Biochemist: The target is a cyanobacterial 4'-phosphopantetheinyl transferase domain-containing protein, possibly just one domain of it: MTDKSWKFYNPTSDRTLTLVEVDSLPAIDEERYFTLAERNSFERGERRLQHLGGRLAAKQSILSYMPELSHQDVEIRRLPCGAPAVAFSPRGQITAADVGFGEWLLSISHTSRYAAAWAIGKHN

The starting binder is a nanobody: QVQLQESGGGLVQAGGSLRLSCAASGRNVRLLAVAWFRQTPGKEREFVAAIILSDGRTLYADSVKGRLTISRGNAKNTVSLQMNVLKPDDTAVYYCAAGLIPGDDIGEYWGQGTQVTVSS

Predicted starting complex, target first:
């Protein structure tokens, strides 16, 4: 059974933007949708669900270009400057290279209702 | 209410320059990120360049690197694409896409496109 406990939307067919409903996140299976490194990095407190949602939105946008990958293949990290960045599993690295993706730019933002991410991949 | 408009397209000789602009309008609009894409008839839409407005990070397609420059425009909520040493292969409709915050929401918007034609 592939029960999805959370909700997302792609407003356009290009799928560069993903919106995740923050209110759908409290029941999310974090072990399924986040890497161990991501789970160890989650902030505590008032903004936790927004931060989970932002990373999940970024993962969804990236996975839309490489649907054979899973959420465990795409890890969202934070650069020292605070900007989000993507790291791929070994399988994810091979897949991204095969479809021709190199560098990615990510932007993550939040409203009271949505966590949102833009993901833009450069084709080599 | 929110609109995204490209401008600056036109006809230019090979080796020439054009400056495209992408402007967001609407109440309480703030640009988060802008990407330019281009499309020729019969081909898939191609990524050209992107900028993240909060920190200025940029990304360019290999086919345009060193010839095109994406930057923040002079006017509020604008982004420019400076296009130098244009080639006939750069002929396409150029679209901007933007992540915006209108009021309390976040959205992705696309312009209608602006034609760039480079004659040999």
């Amino acid at each position: 059974m592939t029960d999805k406990s959370w909700k997302f939307y792609n407003p356009t067919s290009d799928r560069t933007l993903t919106l995740v409903e923050v209110d759908s996140l409290p029941a999310i299976d974090e072990e399924r949708y986040f890497t161990l490194a991501e789970r160890n990095s989650f902030e505590r407190g008032e903004r936790r669900l927004q931060h989970l949602g932002g990373r999940l939105a970024a993962k969804q946008s990236i996975l839309s270009y490489m649907p054979e990958l899973s959420h465990q293949d795409v890890e969202i990290r934070r650069l020292p400057c605070g900007a989000p960045a993507v790291a791929f599993s070994p399988r994810g690295q091979i897949t991204a290279a095969d479809v021709g993706f190199g560098e990615w730019l990510l932007s993550i933002s939040h409203t009271s209702r949505y966590a949102a991410a833009w993901a833009i991949g450069k084709h080599n | 209410q929110v609109q995204l408009q490209e401008s600056g397209g036109g006809l230019v000789q090979a080796g020439g320059s054009l400056r495209l602009s992408c402007a967001a309008s609407g109440r309480n609009v703030r640009l988060l990120a802008v990407a330019w894409f281009r499309q020729t008839p019969g081909k898939e839409r191609e990524f050209v360049a992107a900028i993240i407005l909060s920190d200025g990070r940029t990304l360019y397609a290999d086919s345009v690197k060193g010839r095109l420059t994406i930057s923040r425009g002079n006017a509020k909520n604008t982004v420019s694409l400076q296009m130098n040493v244009l080639k006939p292969d750069d002929t396409a409709v150029y679209y901007c896409a933007a992540g915006l915050i209108p009021g309390d929401d976040i959205g992705e918007y696309w312009g209608q496109g602006t034609q760039v034609t480079v004659s040999s």

How does it sit?

Structural biologist: Every structure and verdict on binding here is predicted, not measured. Numbering runs sequentially along each chain, without an antibody scheme. The nanobody lies across strands bearing the target's L17, L105, W118 and I120. Its CDR1 meets W118, CDR2 covers L105, and CDR3 reaches L17 and T111. In the framework, F47 rests on target I120, and D62 forms a salt bridge with target K122.

Biochemist: The first step makes R57→K in CDR2 and G107→S in CDR3. What happens?

Structural biologist: The calculation disfavors it relative to the parent, meaning the best design so far. Binder R57 lies against target L105 and hydrogen-bonds to the L106 backbone, while binder G107 grazes target L17. The variant cannot be placed reliably. Lysine may fail to reproduce arginine's hydrogen bond, but either mutation could be responsible.

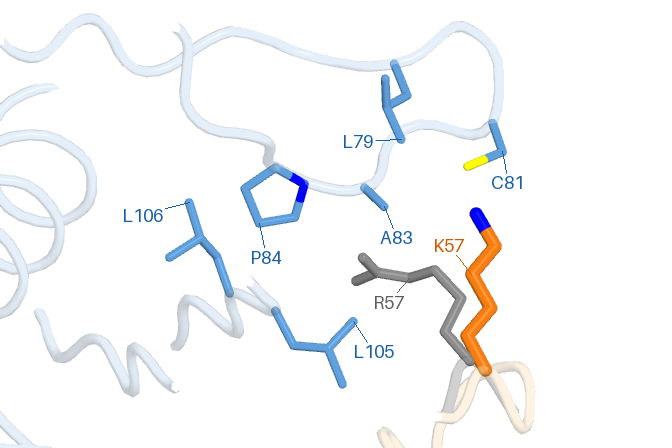
R57→K laid onto the parent's pose near target L105 and L106, with the old side chain gray, the new one orange and target residues blue. Only one of the repeated predictions is pictured each time, with dashes for its possible hydrogen bonds; the text goes by what most predictions agree on, which may be fewer bonds.

Biochemist: What about R57→D with L59→V, both in CDR2?

Structural biologist: That is disfavored too. The parent's L59 touches target E103, L105 and K122, and R57 shares L105. Valine shortens one side chain, while aspartate shortens the other and reverses its charge. Both could lose their reach, though there is no dependable pose to show it.

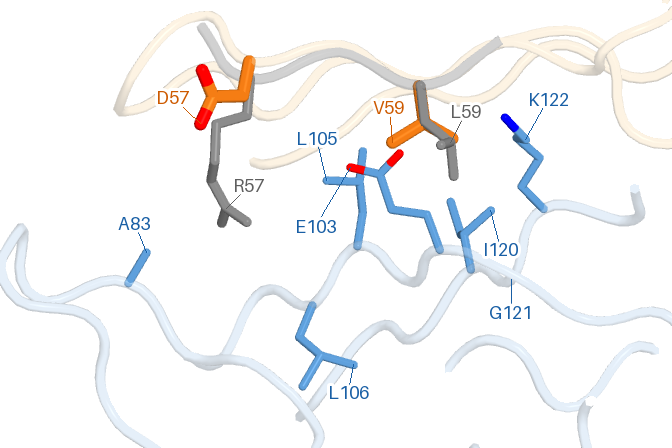
R57→D and L59→V laid onto the parent's pose, with target E103, L105, L106 and K122.

Biochemist: And A33→I, in CDR1?

Structural biologist: The calculation favors it, so it becomes the parent. Alanine reaches only target W118, whereas isoleucine also meets I120. The larger hydrocarbon side chain probably fills spare room over these nonpolar residues.

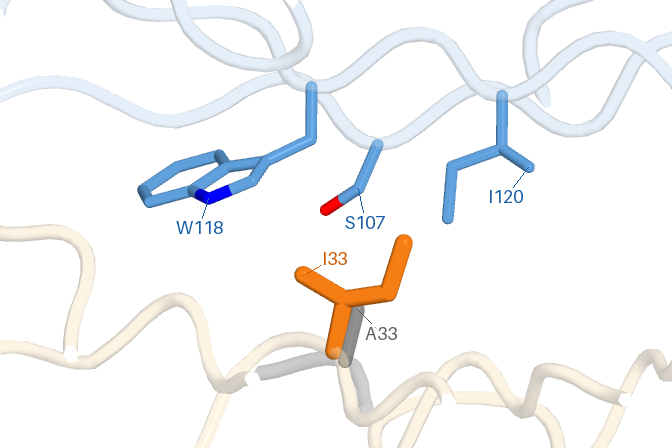
A33→I beside target S107, W118 and I120.

Biochemist: How do D105→E and G107→Y fare in CDR3?

Structural biologist: They are strongly disfavored. Binder D105 only brushes target T111 and Y114, as G107 does target L17 and W118. The variant's placement is uncertain. A ring replacing glycine might crowd the interface or restrict the loop, but I cannot separate that from the longer acid.

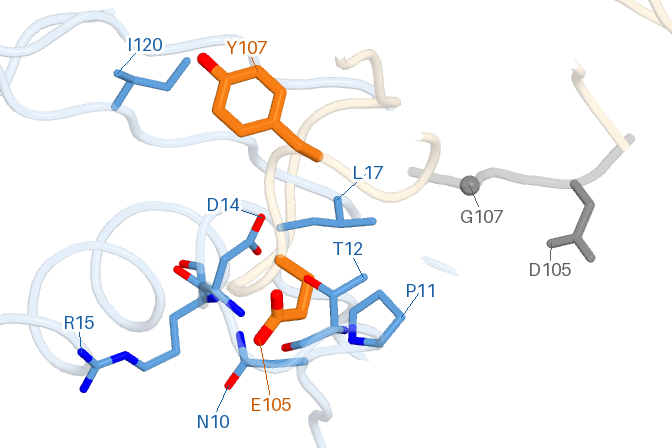
D105→E and G107→Y laid onto the parent's pose, with target T12, D14, R15 and L17.

Biochemist: What comes of I52→V and D55→N in CDR2?

Structural biologist: This pair is favored, and both carry forward. The smaller valine keeps isoleucine's contacts with target L105 and S107, and the neutral asparagine skims target A83 as aspartate does. Binder R57 actually loses its contact with target L105 and its hydrogen bond to L106, so the contacts don't explain the gain.

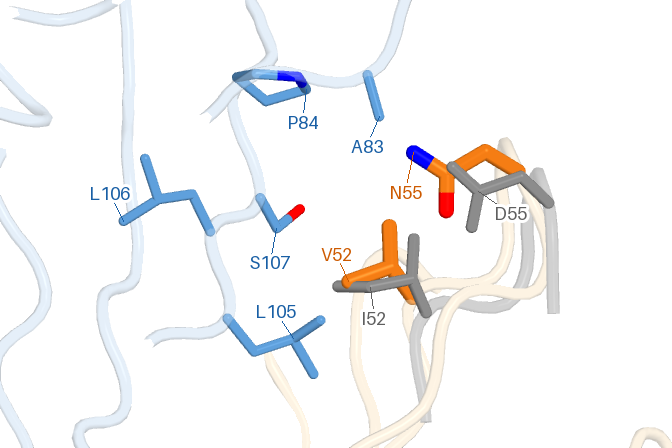
I52→V and D55→N with target A83, L105 and S107.

Biochemist: Suppose CDR1 goes back, with I33→A?

Structural biologist: The reversal is disfavored by the calculation. In this parent, I33 touches target S107, W118 and I120, and alanine retains only W118. Binder L32 and I106 also lose W118, although E108 gains it. This supports the idea that position 33 needs bulk to span the patch.

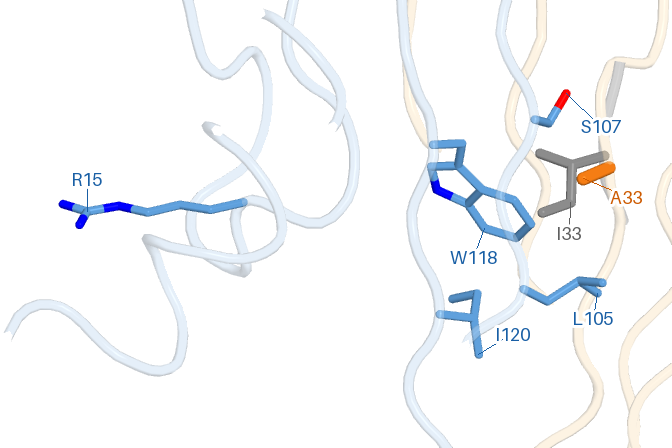
I33→A with target S107, W118 and I120.

Biochemist: What does V52→F do in CDR2?

Structural biologist: It is strongly disfavored. Valine sits against target L105 and S107, and with phenylalanine the nanobody has no well-defined placement. Since valine and isoleucine both fit, I infer a tight space that suits a branched aliphatic group better than a ring.

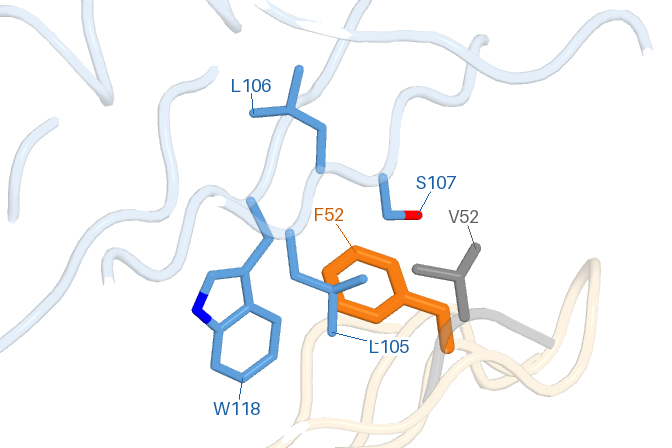
V52→F with target L105, S107 and W118.

Biochemist: And E108→Y, in CDR3?

Structural biologist: That mutation is favored and joins the parent. The glutamate, by now, touches target L17 and forms a salt bridge with R15. Tyrosine gives up that bridge and lies against target T12, T16, L17 and W118. The binder's G107 backbone gains a hydrogen bond to W118, and its I106 trades target H110 for L17. Covering this surface with a ring seems worth more than the charge pair.

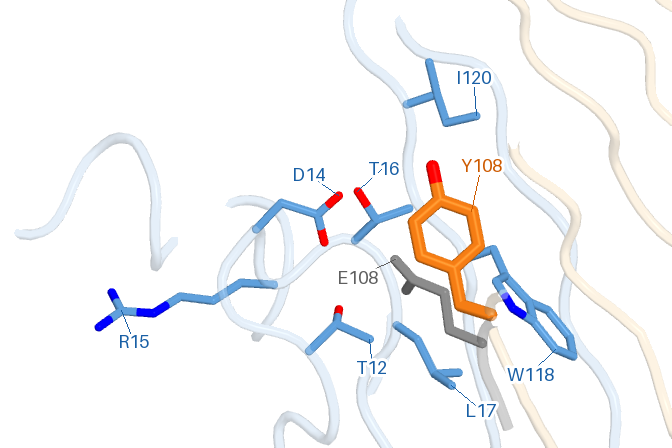
E108→Y among target T12, R15, T16, L17 and W118.

Biochemist: How about L32→F in CDR1 with G99→M in CDR3?

Structural biologist: The calculation disfavors them by a wide margin. Binder residue 32 moves from target W118 to S109. Methionine meets target L17, S107 and W118, where glycine only skirts W118. Binder L59 gains target I120, but I33 loses it, and binder F47 and I106 lose target K122 and L17, respectively. The added bulk may wedge existing contacts apart.

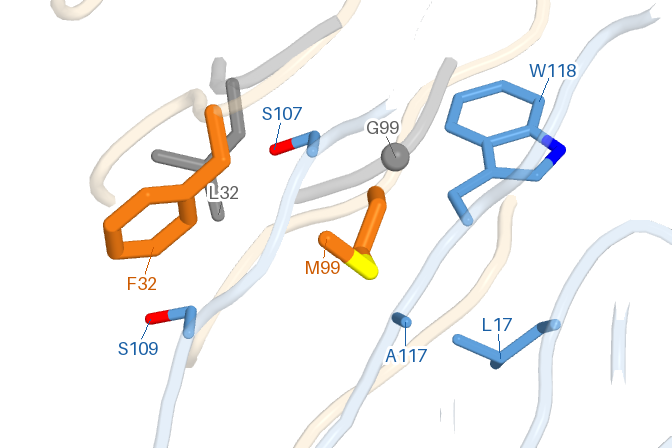
L32→F and G99→M with target L17, S107, S109 and W118.

Biochemist: What about V52→R in CDR2 with I106→L in CDR3?

Structural biologist: Also strongly disfavored. In the parent, V52 rests on target L105, and I106 nestles among target L17, L19, T111, A116 and W118. No trustworthy arrangement emerges for the variant. Arginine may force a long, charged group into a small space, and leucine's different branching may fit less well. This step doesn't distinguish them.

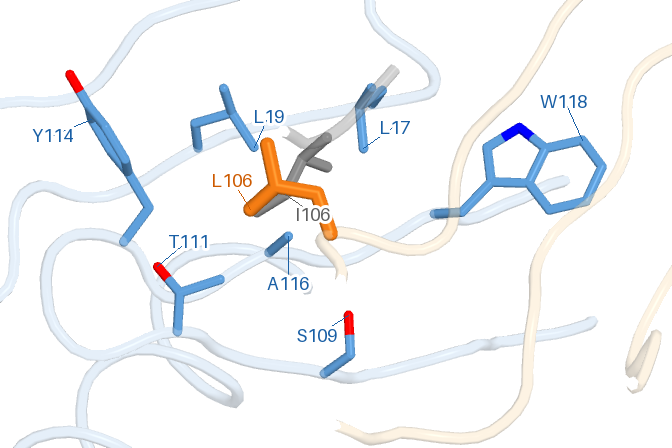
I106→L among target L17, L19, T111, A116 and W118.

Biochemist: And G99→L with L100→V, both in CDR3?

Structural biologist: They are heavily disfavored. Both original residues lightly touch target W118. The new leucine contacts target L17 and W118, while valine makes no lasting contact. Binder L32 loses W118, and I33 and F47 again lose target I120 and K122, respectively. The resemblance to the methionine variant suggests that bulk at 99 is the problem, though neither step isolates it.

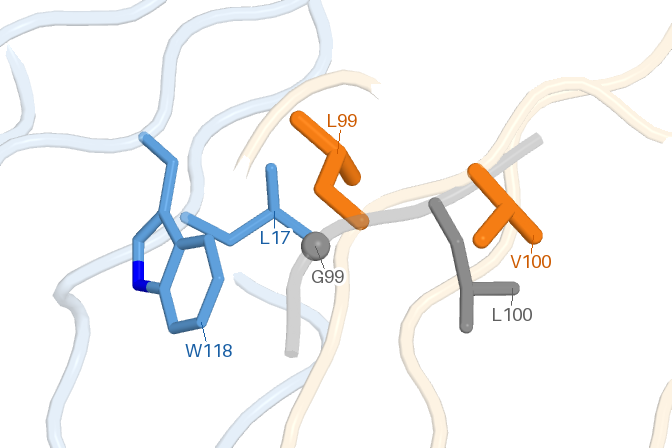
G99→L and L100→V beside target L17 and W118.

Biochemist: What follows from R57→N in CDR2 and Y108→R in CDR3?

Structural biologist: The calculation strongly disfavors the pair. Binder R57 now leans on target L79, and Y108 covers target T12, T16, L17 and W118. The variant's pose is too uncertain to read. Losing the ring is a plausible cost, but shortening residue 57 may contribute.

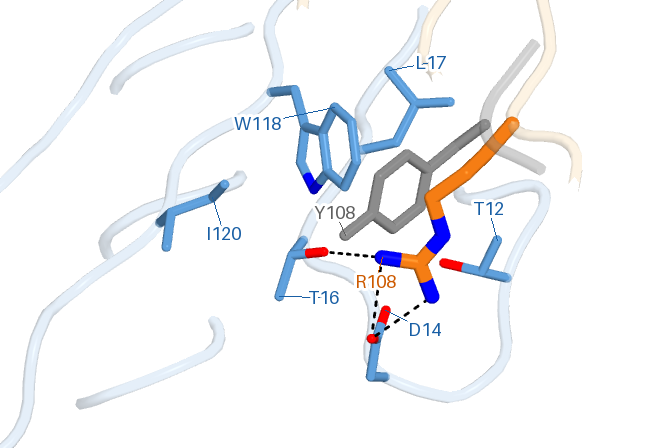
Y108→R with target T12, T16, L17 and W118.

Biochemist: How about I33→F in CDR1 with L100→M in CDR3?

Structural biologist: These are favored, and both enter the parent. Phenylalanine keeps target S107, W118 and I120 and extends to L105. Methionine, like leucine, hardly meets W118. Binder L59 also gains target I120, and binder I101 gains target T111. The ring's wider coverage is a reasonable explanation, but the credit belongs to the pair.

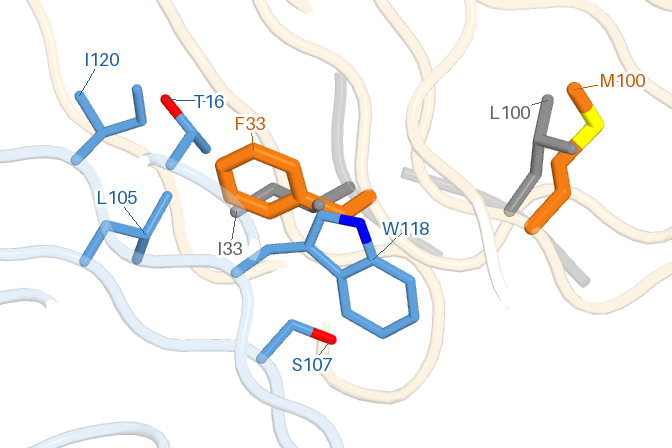
I33→F and L100→M with target L105, S107, W118 and I120.

Biochemist: Then F33→S in CDR1 with D104→T in CDR3?

Structural biologist: That step is strongly disfavored. Serine keeps only target W118, and the binder's G107 backbone loses its hydrogen bond there. Binder residue 104 stays peripheral, grazing target T111 and S112 before and just T111 after. A small polar residue at 33 probably leaves the patch uncovered, much as alanine does, though threonine may share the cost.

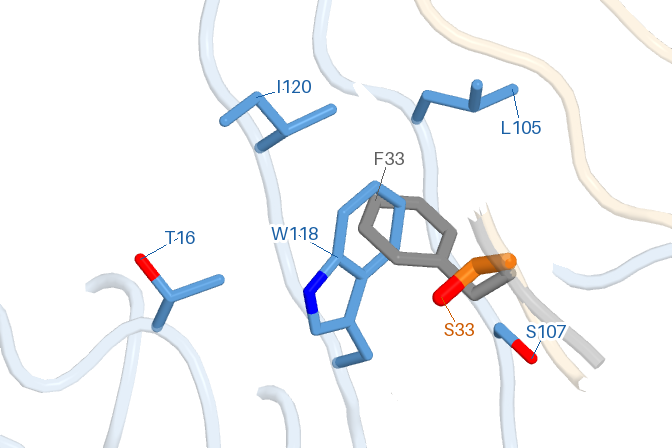
F33→S with target L105, S107, W118 and I120.

Biochemist: What does G99→D do alone in CDR3?

Structural biologist: It is strongly disfavored by the calculation. Glycine just reaches target W118, and the aspartate variant finds no convincing pose. Burying a charge there could be costly, but the nonpolar replacements also appear in disfavored variants, so lack of room is the simpler inference.

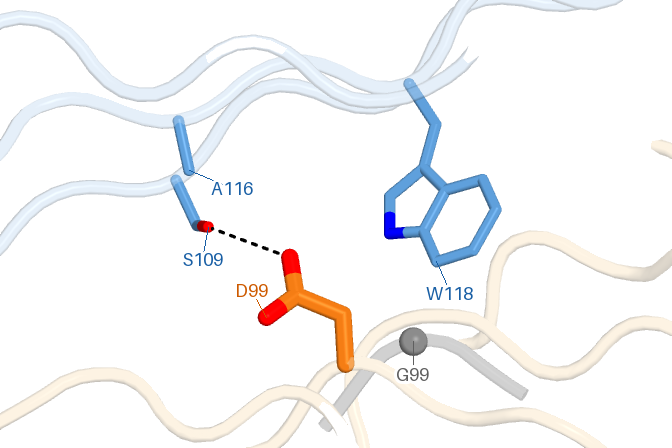
G99→D near target S109, A116 and W118.

Biochemist: And F33→Y in CDR1?

Structural biologist: The calculation disfavors it. Tyrosine holds target S107, W118 and I120 but loses L105. Its hydroxyl may be awkward in these largely nonpolar surroundings and shift the ring.

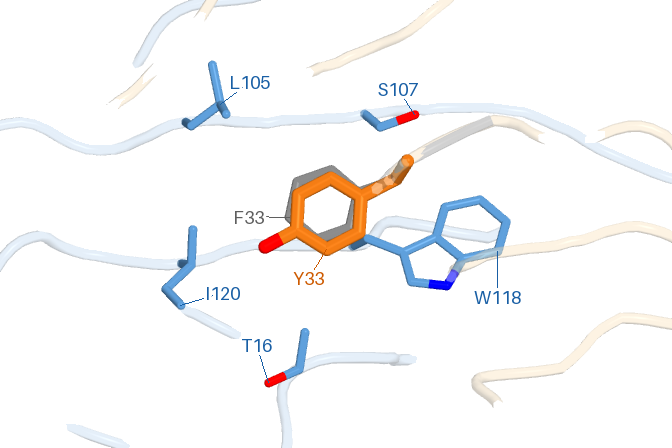
F33→Y with target L105, S107, W118 and I120.

Biochemist: Which design comes out best overall?

Structural biologist: The one carrying A33→F, I52→V, D55→N, L100→M and E108→Y. It is strongly favored over the start, and its interface is predicted with confidence: QVQLQESGGGLVQAGGSLRLSCAASGRNVRLLFVAWFRQTPGKEREFVAAIVLSNGRTLYADSVKGRLTISRGNAKNTVSLQMNVLKPDDTAVYYCAAGMIPGDDIGYYWGQGTQVTVSS

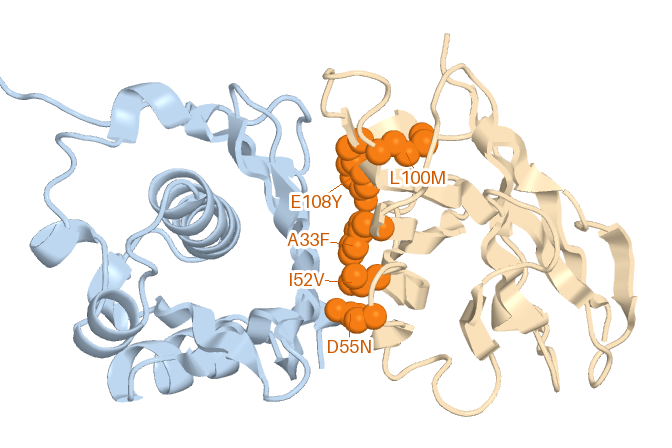
The whole final complex, with the target pale blue, the binder pale orange and side chains that differ from the start as orange spheres.

Biochemist: So what does this target want from a binder?

Structural biologist: The predictions favor close, mostly nonpolar coverage of its L17, L105, W118 and I120. On the binder, that means a large hydrophobic residue at 33, phenylalanine in the best design, and tyrosine at 108 to span target T12, T16, L17 and W118. Position 52 suits a compact aliphatic side chain. The best design also keeps L32 and I106 against target W118, F47 and L59 over target I120, and the salt bridge from D62 to target K122, though no step tests these individually.

They also favor keeping the binder's glycines at 99, where space seems scarce, and, less certainly, at 107, whose backbone hydrogen-bonds to target W118. They argue against small or hydroxyl-bearing residues at 33 and a ring at 52, and, from paired mutations only, against arginine at 52 or 108. Added bulk appears to help where it fills a gap and to hurt where it displaces the surrounding hydrophobic contacts.